The target is an N-acetyltransferase from Erysipelotrichaceae: MIREVEEKDPRQIYEIYSYYVNHSTAIFDLVPLSFERFCDSLKPVLGRYPFYVAEREEKILGYAYAHAAFSKEAYRFCAELTIYFLPGDHHGMAKGLYDAIERALYEQGCRWLISCITDSNAESIAFHEKLGFAYGGNLPSCGLKFGAWHGVYWYRKMLNTNAGEWIDFCDLHEKRPA

The starting design is a 76-residue minibinder: SKEELIKELDAAYDQVTEVTSFLSRQIQKYALKVNQNPGNKEAKKKVESLMKQLDKYMAIRAAISDKIQDAKKKAD

The predicted pose of the binder on its target:
């Protein structure tokens, strides 16, 4: 089932985060944050951006959230995606988890959704292309991890294309004035 | 009590996390040594050994996480 994150979820989410930090270049942290600091890093997300989990039989198989892509207020219409699944069978839940994020961001007035993907991560690249993201630039050899240099690609997807009839960005679940 | 058990399991989780954090730092240190001197076979073996230790402790931590969930489930 795809559902919003709940108070009980942080330890299982942290296990997925820790796995990718320790076993991949998908996350450029060299060492996982402590659990406390990981939870602190999510505070700017909670209550403002969508944060969903893919759960099956009380096990979180994946999580996704958005956060501000850029710090300046003019850019409040731009969000960055985080999405990760435990390795193995996702039971077809990856698209549904992404769709929940995209739907919420669209309703919030988000115009651009971006992802920063390690340039060797062919699976993530294929996933994003299938979802309609387009290549938007790169930085080769920008991060050193596991003793080797890695680059990143930025992928981007426009959610709200109508500049003339834009809606202002609002927090998740905030009711819009009539 | 249930609250005391969960508190003890949380503390154990954090203690294992300290071990995994230490192992992660050592892996990055020795991986950098391999990059600086690719012929350093001792550093390569150390990275492999540290990764195995890390995997073991991550499995222990996941088991603790399962026990925390079970304890919370019994209490509603």
């Amino acid at each position: 089932m795809i559902r919003e994150v709940e108070e009980k979820d942080p330890r299982q989410i942290y296990e997925i985060y820790s796995y990718y930090v320790n076993h991949s270049t998908a996350i450029f942290d060299l060492v996982p944050l402590s659990f406390e600091r990981f939870c602190d890093s999510l505070k700017p997300v909670l209550g403002r951006y969508p944060f969903y989990v893919a759960e099956r039989e009380e096990k979180i198989l994946g999580y996704a959230y958005a956060h501000a892509a850029f710090s300046k207020e003019a850019y409040r219409f731009c969000a960055e995606l985080t999405i990760y699944f435990l390795p193995g069978d996702h039971h077809g839940m990856a698209k549904g988890l992404y769709d929940a994020i995209e739907r919420a961001l669209y309703e919030q007035g988000c115009r651009w959704l971006i992802s920063c993907i390690t340039d060797s991560n062919a699976e993530s690249i294929a996933f994003h292309e299938k979802l309609g993201f387009a290549y938007g630039g790169n930085l080769p050899s920008c991060g050193l991890k596991f003793g080797a240099w890695h680059g990143v690609y930025w992928y981007r997807k426009m959610l709200n294309t109508n500049a003339g009839e834009w809606i202002d960005f609002c927090d998740l679940h905030e009711k819009r004035p009539a | 009590s249930k609250e005391e058990l969960i508190k003890e399991l949380d503390a154990a989780y954090d203690q294992v996390t300290e071990v995994t954090s230490f192992l992660s730092r050592q892996i990055q240190k020795y991986a950098l040594k391999v990059n600086q001197n690719p012929g350093n076979k001792e550093a390569k073996k150390k990275v492999e050994s540290l990764m195995k230790q890390l995997d073991k402790y991550m499995a222990i931590r996941a088991a603790i996480s399962d026990k925390i969930q079970d304890a919370k489930k019994k209490a509603d």

The site runs along a target helix carrying R11, Y14, E15, S18 and N22. Toward one end lie target loops bearing L30, V31, F146 and G147, and toward the other a charged patch around K8 and E58. The binder lays two helices across this surface.

All structures and binding changes here are computed, not measured. Each variant is built on the best design so far, called the template.

## Variant 1: Y13W and S24F

Changing Y to W at position 13 and S to F at position 24 is predicted to impair binding. In the template's first helix, Y13 rests against target R11, Y14 and E15 and hydrogen-bonds to E15, while S24 hydrogen-bonds to target N22. The variant cannot be placed reliably on the target. The larger rings may not fit, but neither can be blamed alone, and both are dropped.

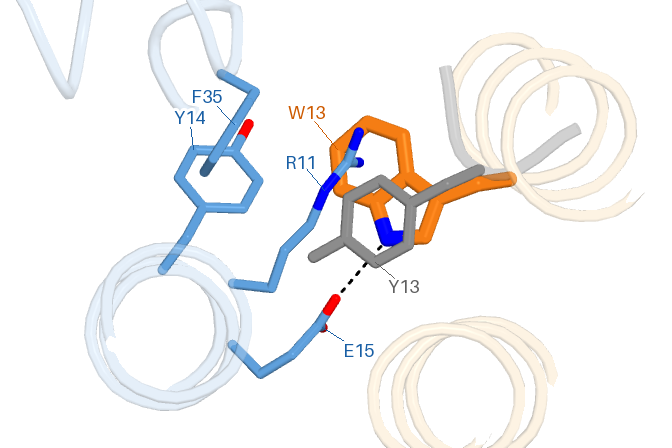
Y13W near target R11, Y14, E15 and F35, with the old side chain gray, the new one orange and target residues blue. The close-ups each come from a single predicted structure, whose polar contacts are dashed; the discussion ignores those that don't recur across predictions.

## Variant 2: Q69Y

Relative to the template, Q to Y at position 69 is predicted to bind far better. The glutamine, on the second helix, only grazes target K8 and Q12. Tyrosine lies against target K8, Q12, E58 and I60 and hydrogen-bonds to R3 and E55. Nearby, binder S65 and I68 meet target R11 and binder D66 bonds to target Q12, though binder T17 leaves target Y14. The gain may come from the ring, its neighbours settling in, or both. Y69 joins the template.

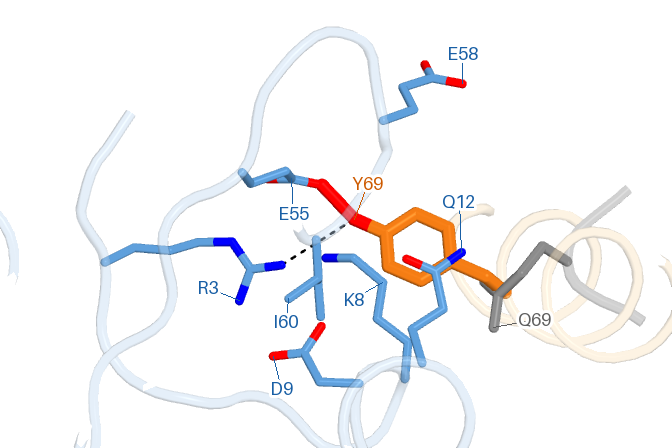
Q69Y among target R3, K8, Q12, E55, E58 and I60.

## Variant 3: Y13D

Y to D at position 13 leaves the binder's modelled hold far looser. Aspartate forms a salt bridge with target R11, but gives up the ring's contacts with target Y14 and E15 and puts a negative charge beside E15. Lost packing and repulsion likely outweigh the new bridge, and Y13 stays.

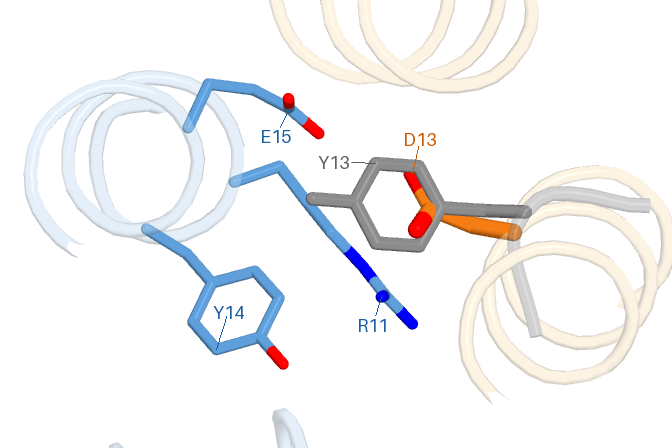
Y13D beside target R11, Y14 and E15.

## Variant 4: S65H

S to H at position 65 is expected to impair binding severely. The serine sits against target R11 and E15, whereas histidine yields no dependable pose to inspect. There may be too little room for a ring so near the target helix. The template keeps S65.

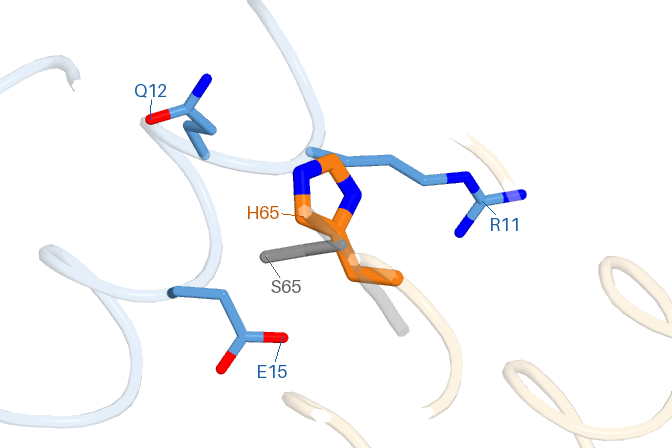
S65H with target R11, Q12 and E15.

## Variant 5: M58F

Compared with the template, M to F at position 58 is computed to bind far worse. Methionine nestles against target S18 and N22, and with phenylalanine the binder's placement becomes uncertain. A flexible chain may follow this surface in a way that a rigid ring cannot. M58 is retained.

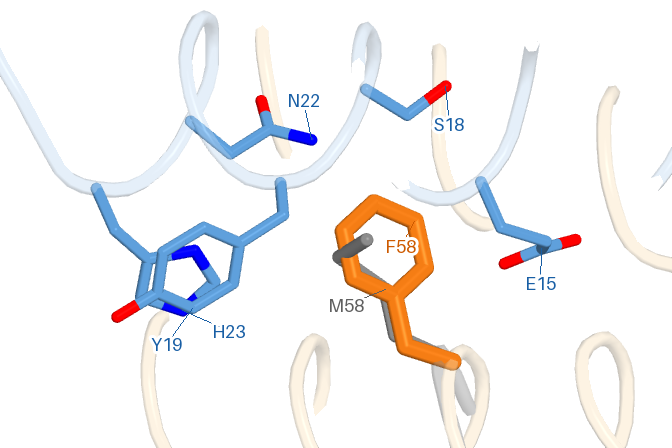
M58F near target S18, Y19, N22 and H23.

## Variant 6: R61H and Y69F

R to H at position 61, with Y to F at position 69, leaves the predicted grip much weaker. Histidine still touches target Y14 and hydrogen-bonds to E15, but lacks arginine's salt bridge to E15 and bond to S18. Phenylalanine has no hydroxyl for target R3 and E55 and only skims that patch. The salt bridge from binder D14 to target R11 also goes. The cost cannot be divided between the mutations, and neither is kept.

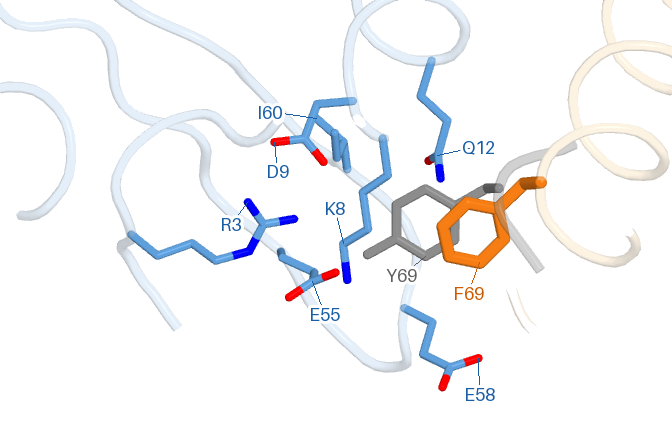
Y69F among target R3, K8, Q12, E55 and E58.

## Variant 7: K72Q

K to Q at position 72 makes essentially no difference to predicted binding. Both side chains lean on target K8, suggesting that this contact does not depend on the binder's positive charge. The template is unchanged.

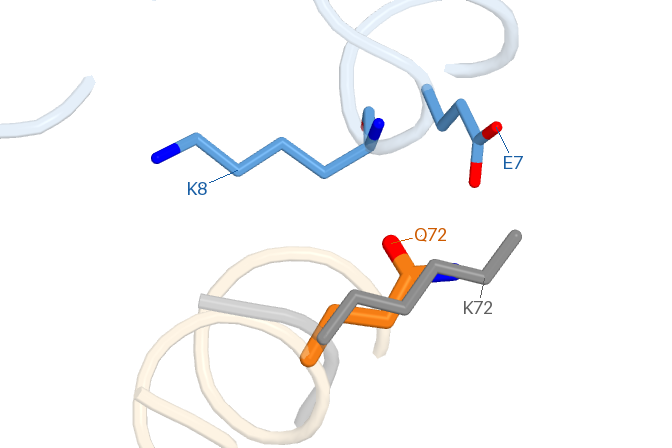
K72Q beside target E7 and K8.

## Variant 8: M58I and A62D

Relative to the template, M to I at position 58 plus A to D at position 62 is expected to bind worse. The binder adopts a different pose. Position 58 moves from target S18 and N22 to V31, and position 62 trades a faint contact with target E15 for one with S34. Isoleucine's branching or an acid near target E15 could disfavor the original arrangement. Both mutations are discarded.

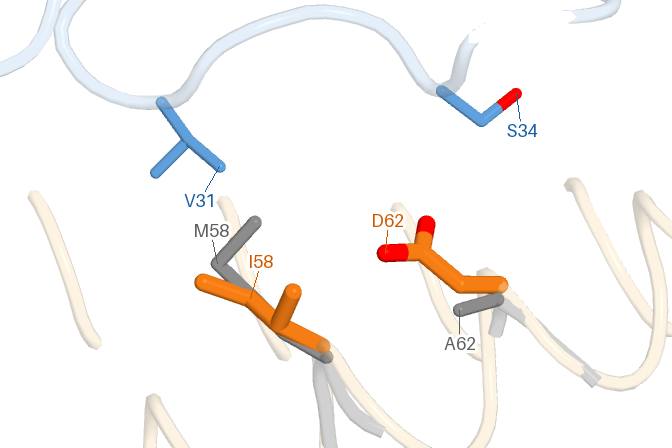
M58I and A62D near target V31 and S34, with the old binder laid onto the new pose.

## Variant 9: D10E and S21Q

D to E at position 10 and S to Q at position 21 leave the modelled hold tighter. Glutamate preserves the salt bridge to target R11 and now also packs against it. Where serine hardly reaches target V31, glutamine rests on it and hydrogen-bonds to the backbone of target P32. Binder Y13 and T17 also gain contacts, while S65 and D66 lose some. Extra reach plausibly helps at either mutated site, and the pair enters the template together.

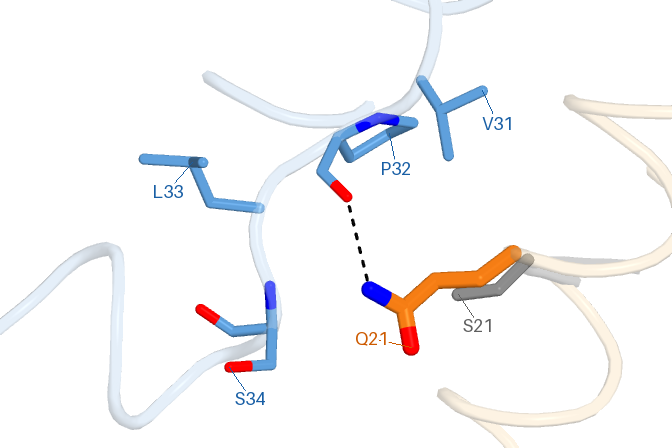
S21Q along target V31, P32, L33 and S34.

## Variant 10: L32V

L to V at position 32 is predicted to have little effect on binding. Leucine only brushes target L144 and G147, and valine only brushes G147, so there seems to be little to lose. L32 remains.

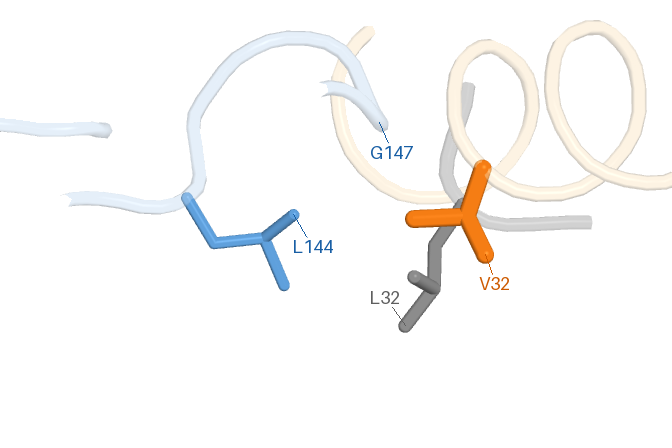
L32V near target L144 and G147.

## Variant 11: Y69E

Against the template, Y to E at position 69 is computed to bind about the same. Yet glutamate loses the hydrogen bonds to target R3 and E55 and scarcely reaches K8, and binder D66 loses a salt bridge to target K59. The contacts do not explain this result, which warns against treating the tyrosine's bonds as essential. The template keeps Y69.

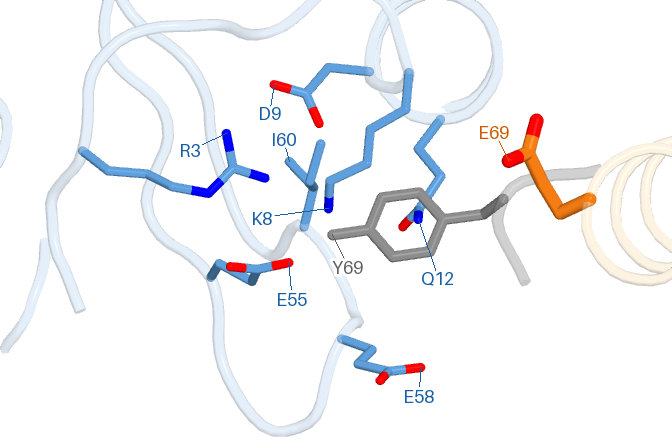
Y69E among target R3, K8, Q12, E55 and E58.

## Variant 12: Q28N

Q to N at position 28 loosens the predicted hold. Glutamine spans two target loops, packing against L30 and F146 and hydrogen-bonding to the backbone of each. Asparagine keeps only the bond to L30, presumably because it is a carbon too short to bridge the gap. Q28 stays.

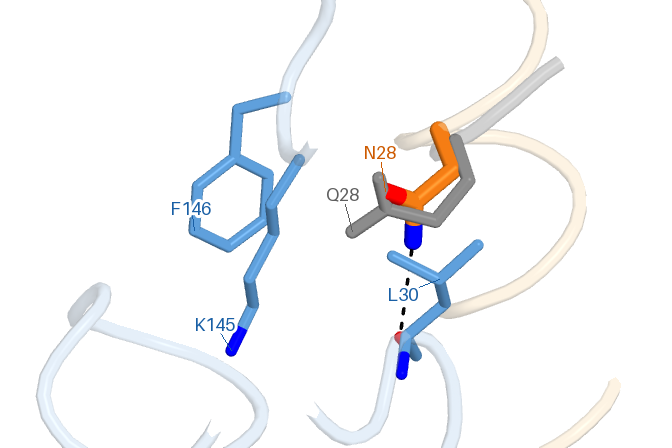
Q28N with target L30, K145 and F146.

## Variant 13: R61K

R to K at position 61 is expected to impair binding. Lysine keeps the charge but loses the salt bridge to target E15, the hydrogen bond to S18 and most contact with Y14. Binder M58 also comes away from target S18 and N22. Arginine's broad, flat end appears to supply more than charge, and it is retained.

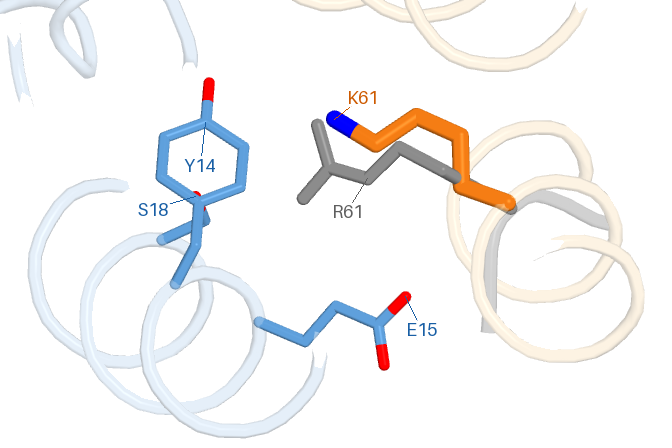
R61K beside target Y14, E15 and S18.

## Variant 14: M58R and Y69M

Relative to the template, M to R at position 58 with Y to M at position 69 is predicted to bind far worse. Arginine touches target Y19 in place of S18 and N22, while the new methionine merely grazes target Q12. Since position 69 tolerates glutamate, suspicion leans toward position 58, but this variant cannot separate them. Neither mutation carries forward.

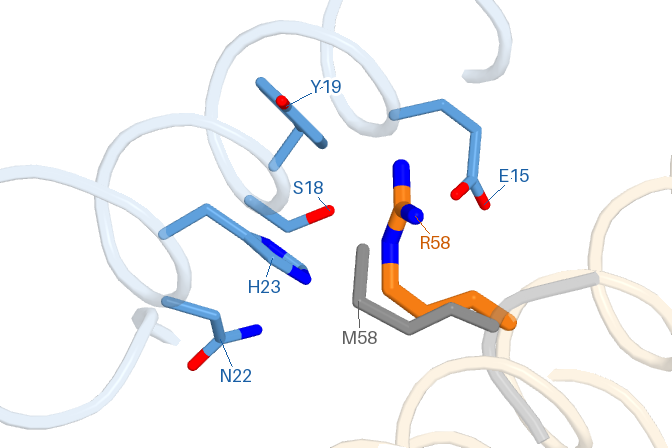
M58R near target S18, Y19, N22 and H23.

## Variant 15: S24L

S to L at position 24 leaves the computed hold far looser. Leucine touches target N22, V31 and F146 but cannot make serine's hydrogen bond to N22. Binder Q28 also loses its packing against target L30, as does binder M58 against target N22. The added bulk may push these neighbours away, which would also fit the earlier variant containing F24. The serine stays.

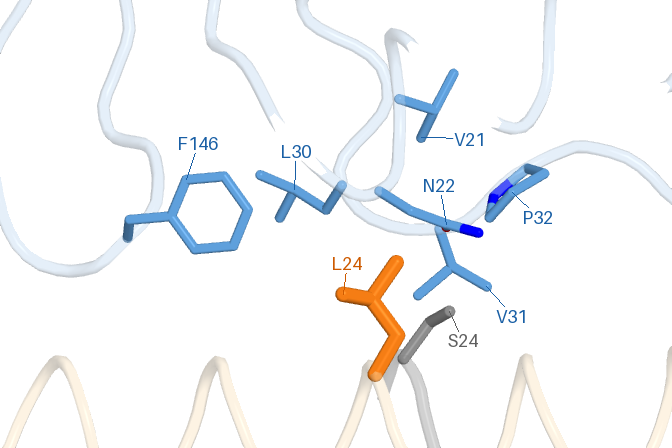
S24L among target N22, L30, V31 and F146.

## Variant 16: R25K

R to K at position 25 makes no appreciable difference to modelled binding. Either residue lies against target V31, a hydrophobic contact that the carbon stretch of either chain can probably provide. The template keeps R25.

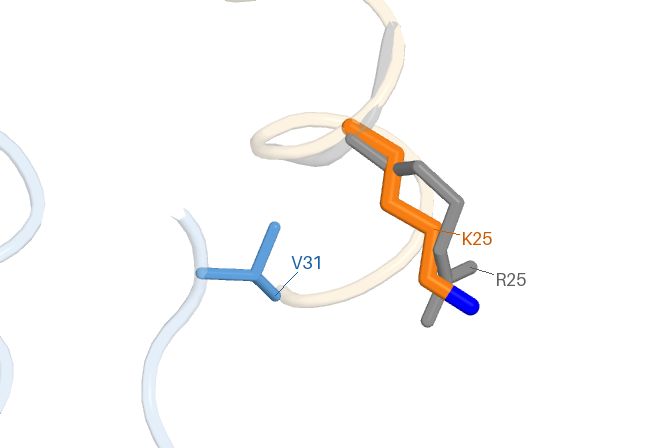
R25K beside target V31.

## Variant 17: L32S

Compared with the template, L to S at position 32 is expected to bind about equally well. Serine keeps a glancing contact with target G147 and drops the one with L144. As with valine, the position looks peripheral, and the mutation is not adopted.

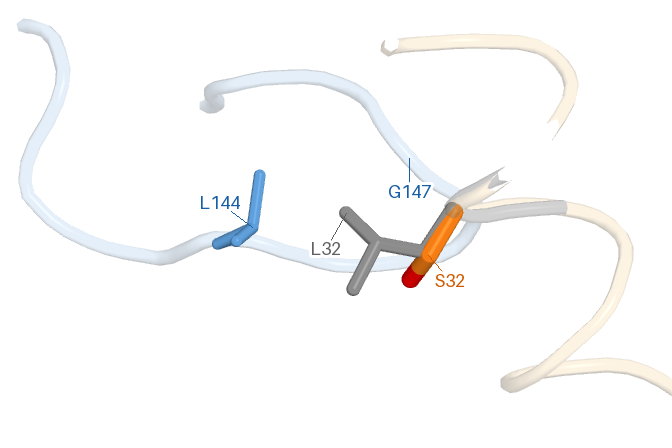
L32S near target L144 and G147.

## Variant 18: K73R

K to R at position 73 tightens the predicted hold. Both residues touch target K8 and form a salt bridge with E58, so the direct contacts do not explain the gain. Elsewhere, binder D66 regains its hydrogen bond to target Q12, and binder Y13 parts from target F35. Arginine may offer better bridging geometry, and it joins the template.

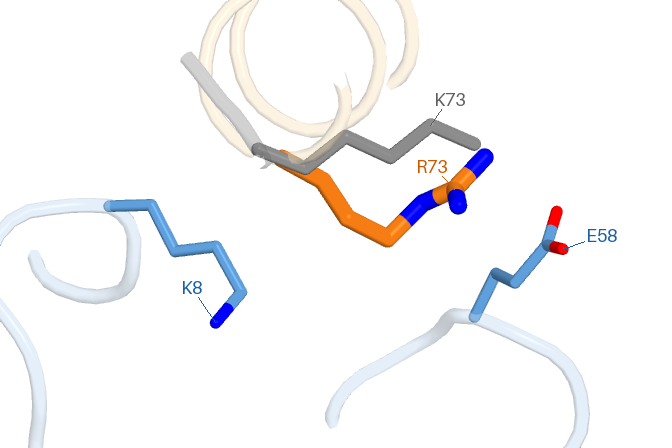
K73R with target K8 and E58.

## What the predictions favor

The best design carries D10E, S21Q, Q69Y and K73R, and is predicted to bind far better than the start, with a confidently modelled interface: SKEELIKELEAAYDQVTEVTQFLSRQIQKYALKVNQNPGNKEAKKKVESLMKQLDKYMAIRAAISDKIYDAKRKAD

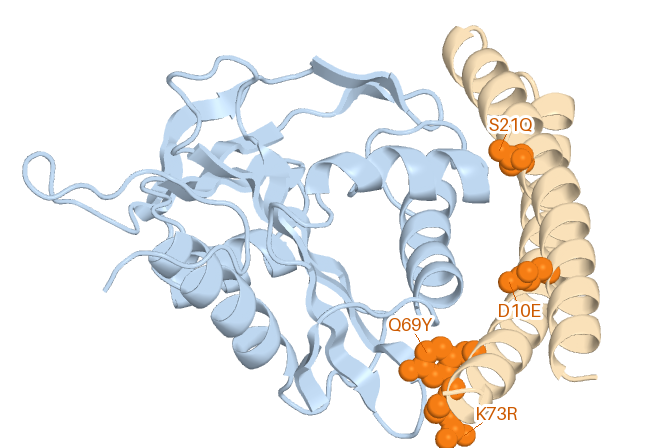
The final complex, with the target pale blue, the binder pale orange and side chains that differ from the start as orange spheres.

At the heart of the interface, the predictions favor the binder's original residues: tyrosine at 13 against target R11, Y14 and E15, flexible methionine at 58 against target S18 and N22, and arginine at 61 for target E15 and S18. They also favor small serines at 24 and 65, and a glutamine at 28 long enough to link target L30 and F146.

The predicted gains come from longer side chains around that core. These are glutamate at 10 and glutamine at 21, tested only together, arginine at 73 facing target E58, and tyrosine at 69, although glutamate does about as well there in a later template. Binder positions 25, 32 and 72 tolerate the substitutions tried.

The predictions argue against bulk at 24 or 65, a rigid ring at 58, an acid at 13 beside target E15, and shorter look-alikes at 28 and 61.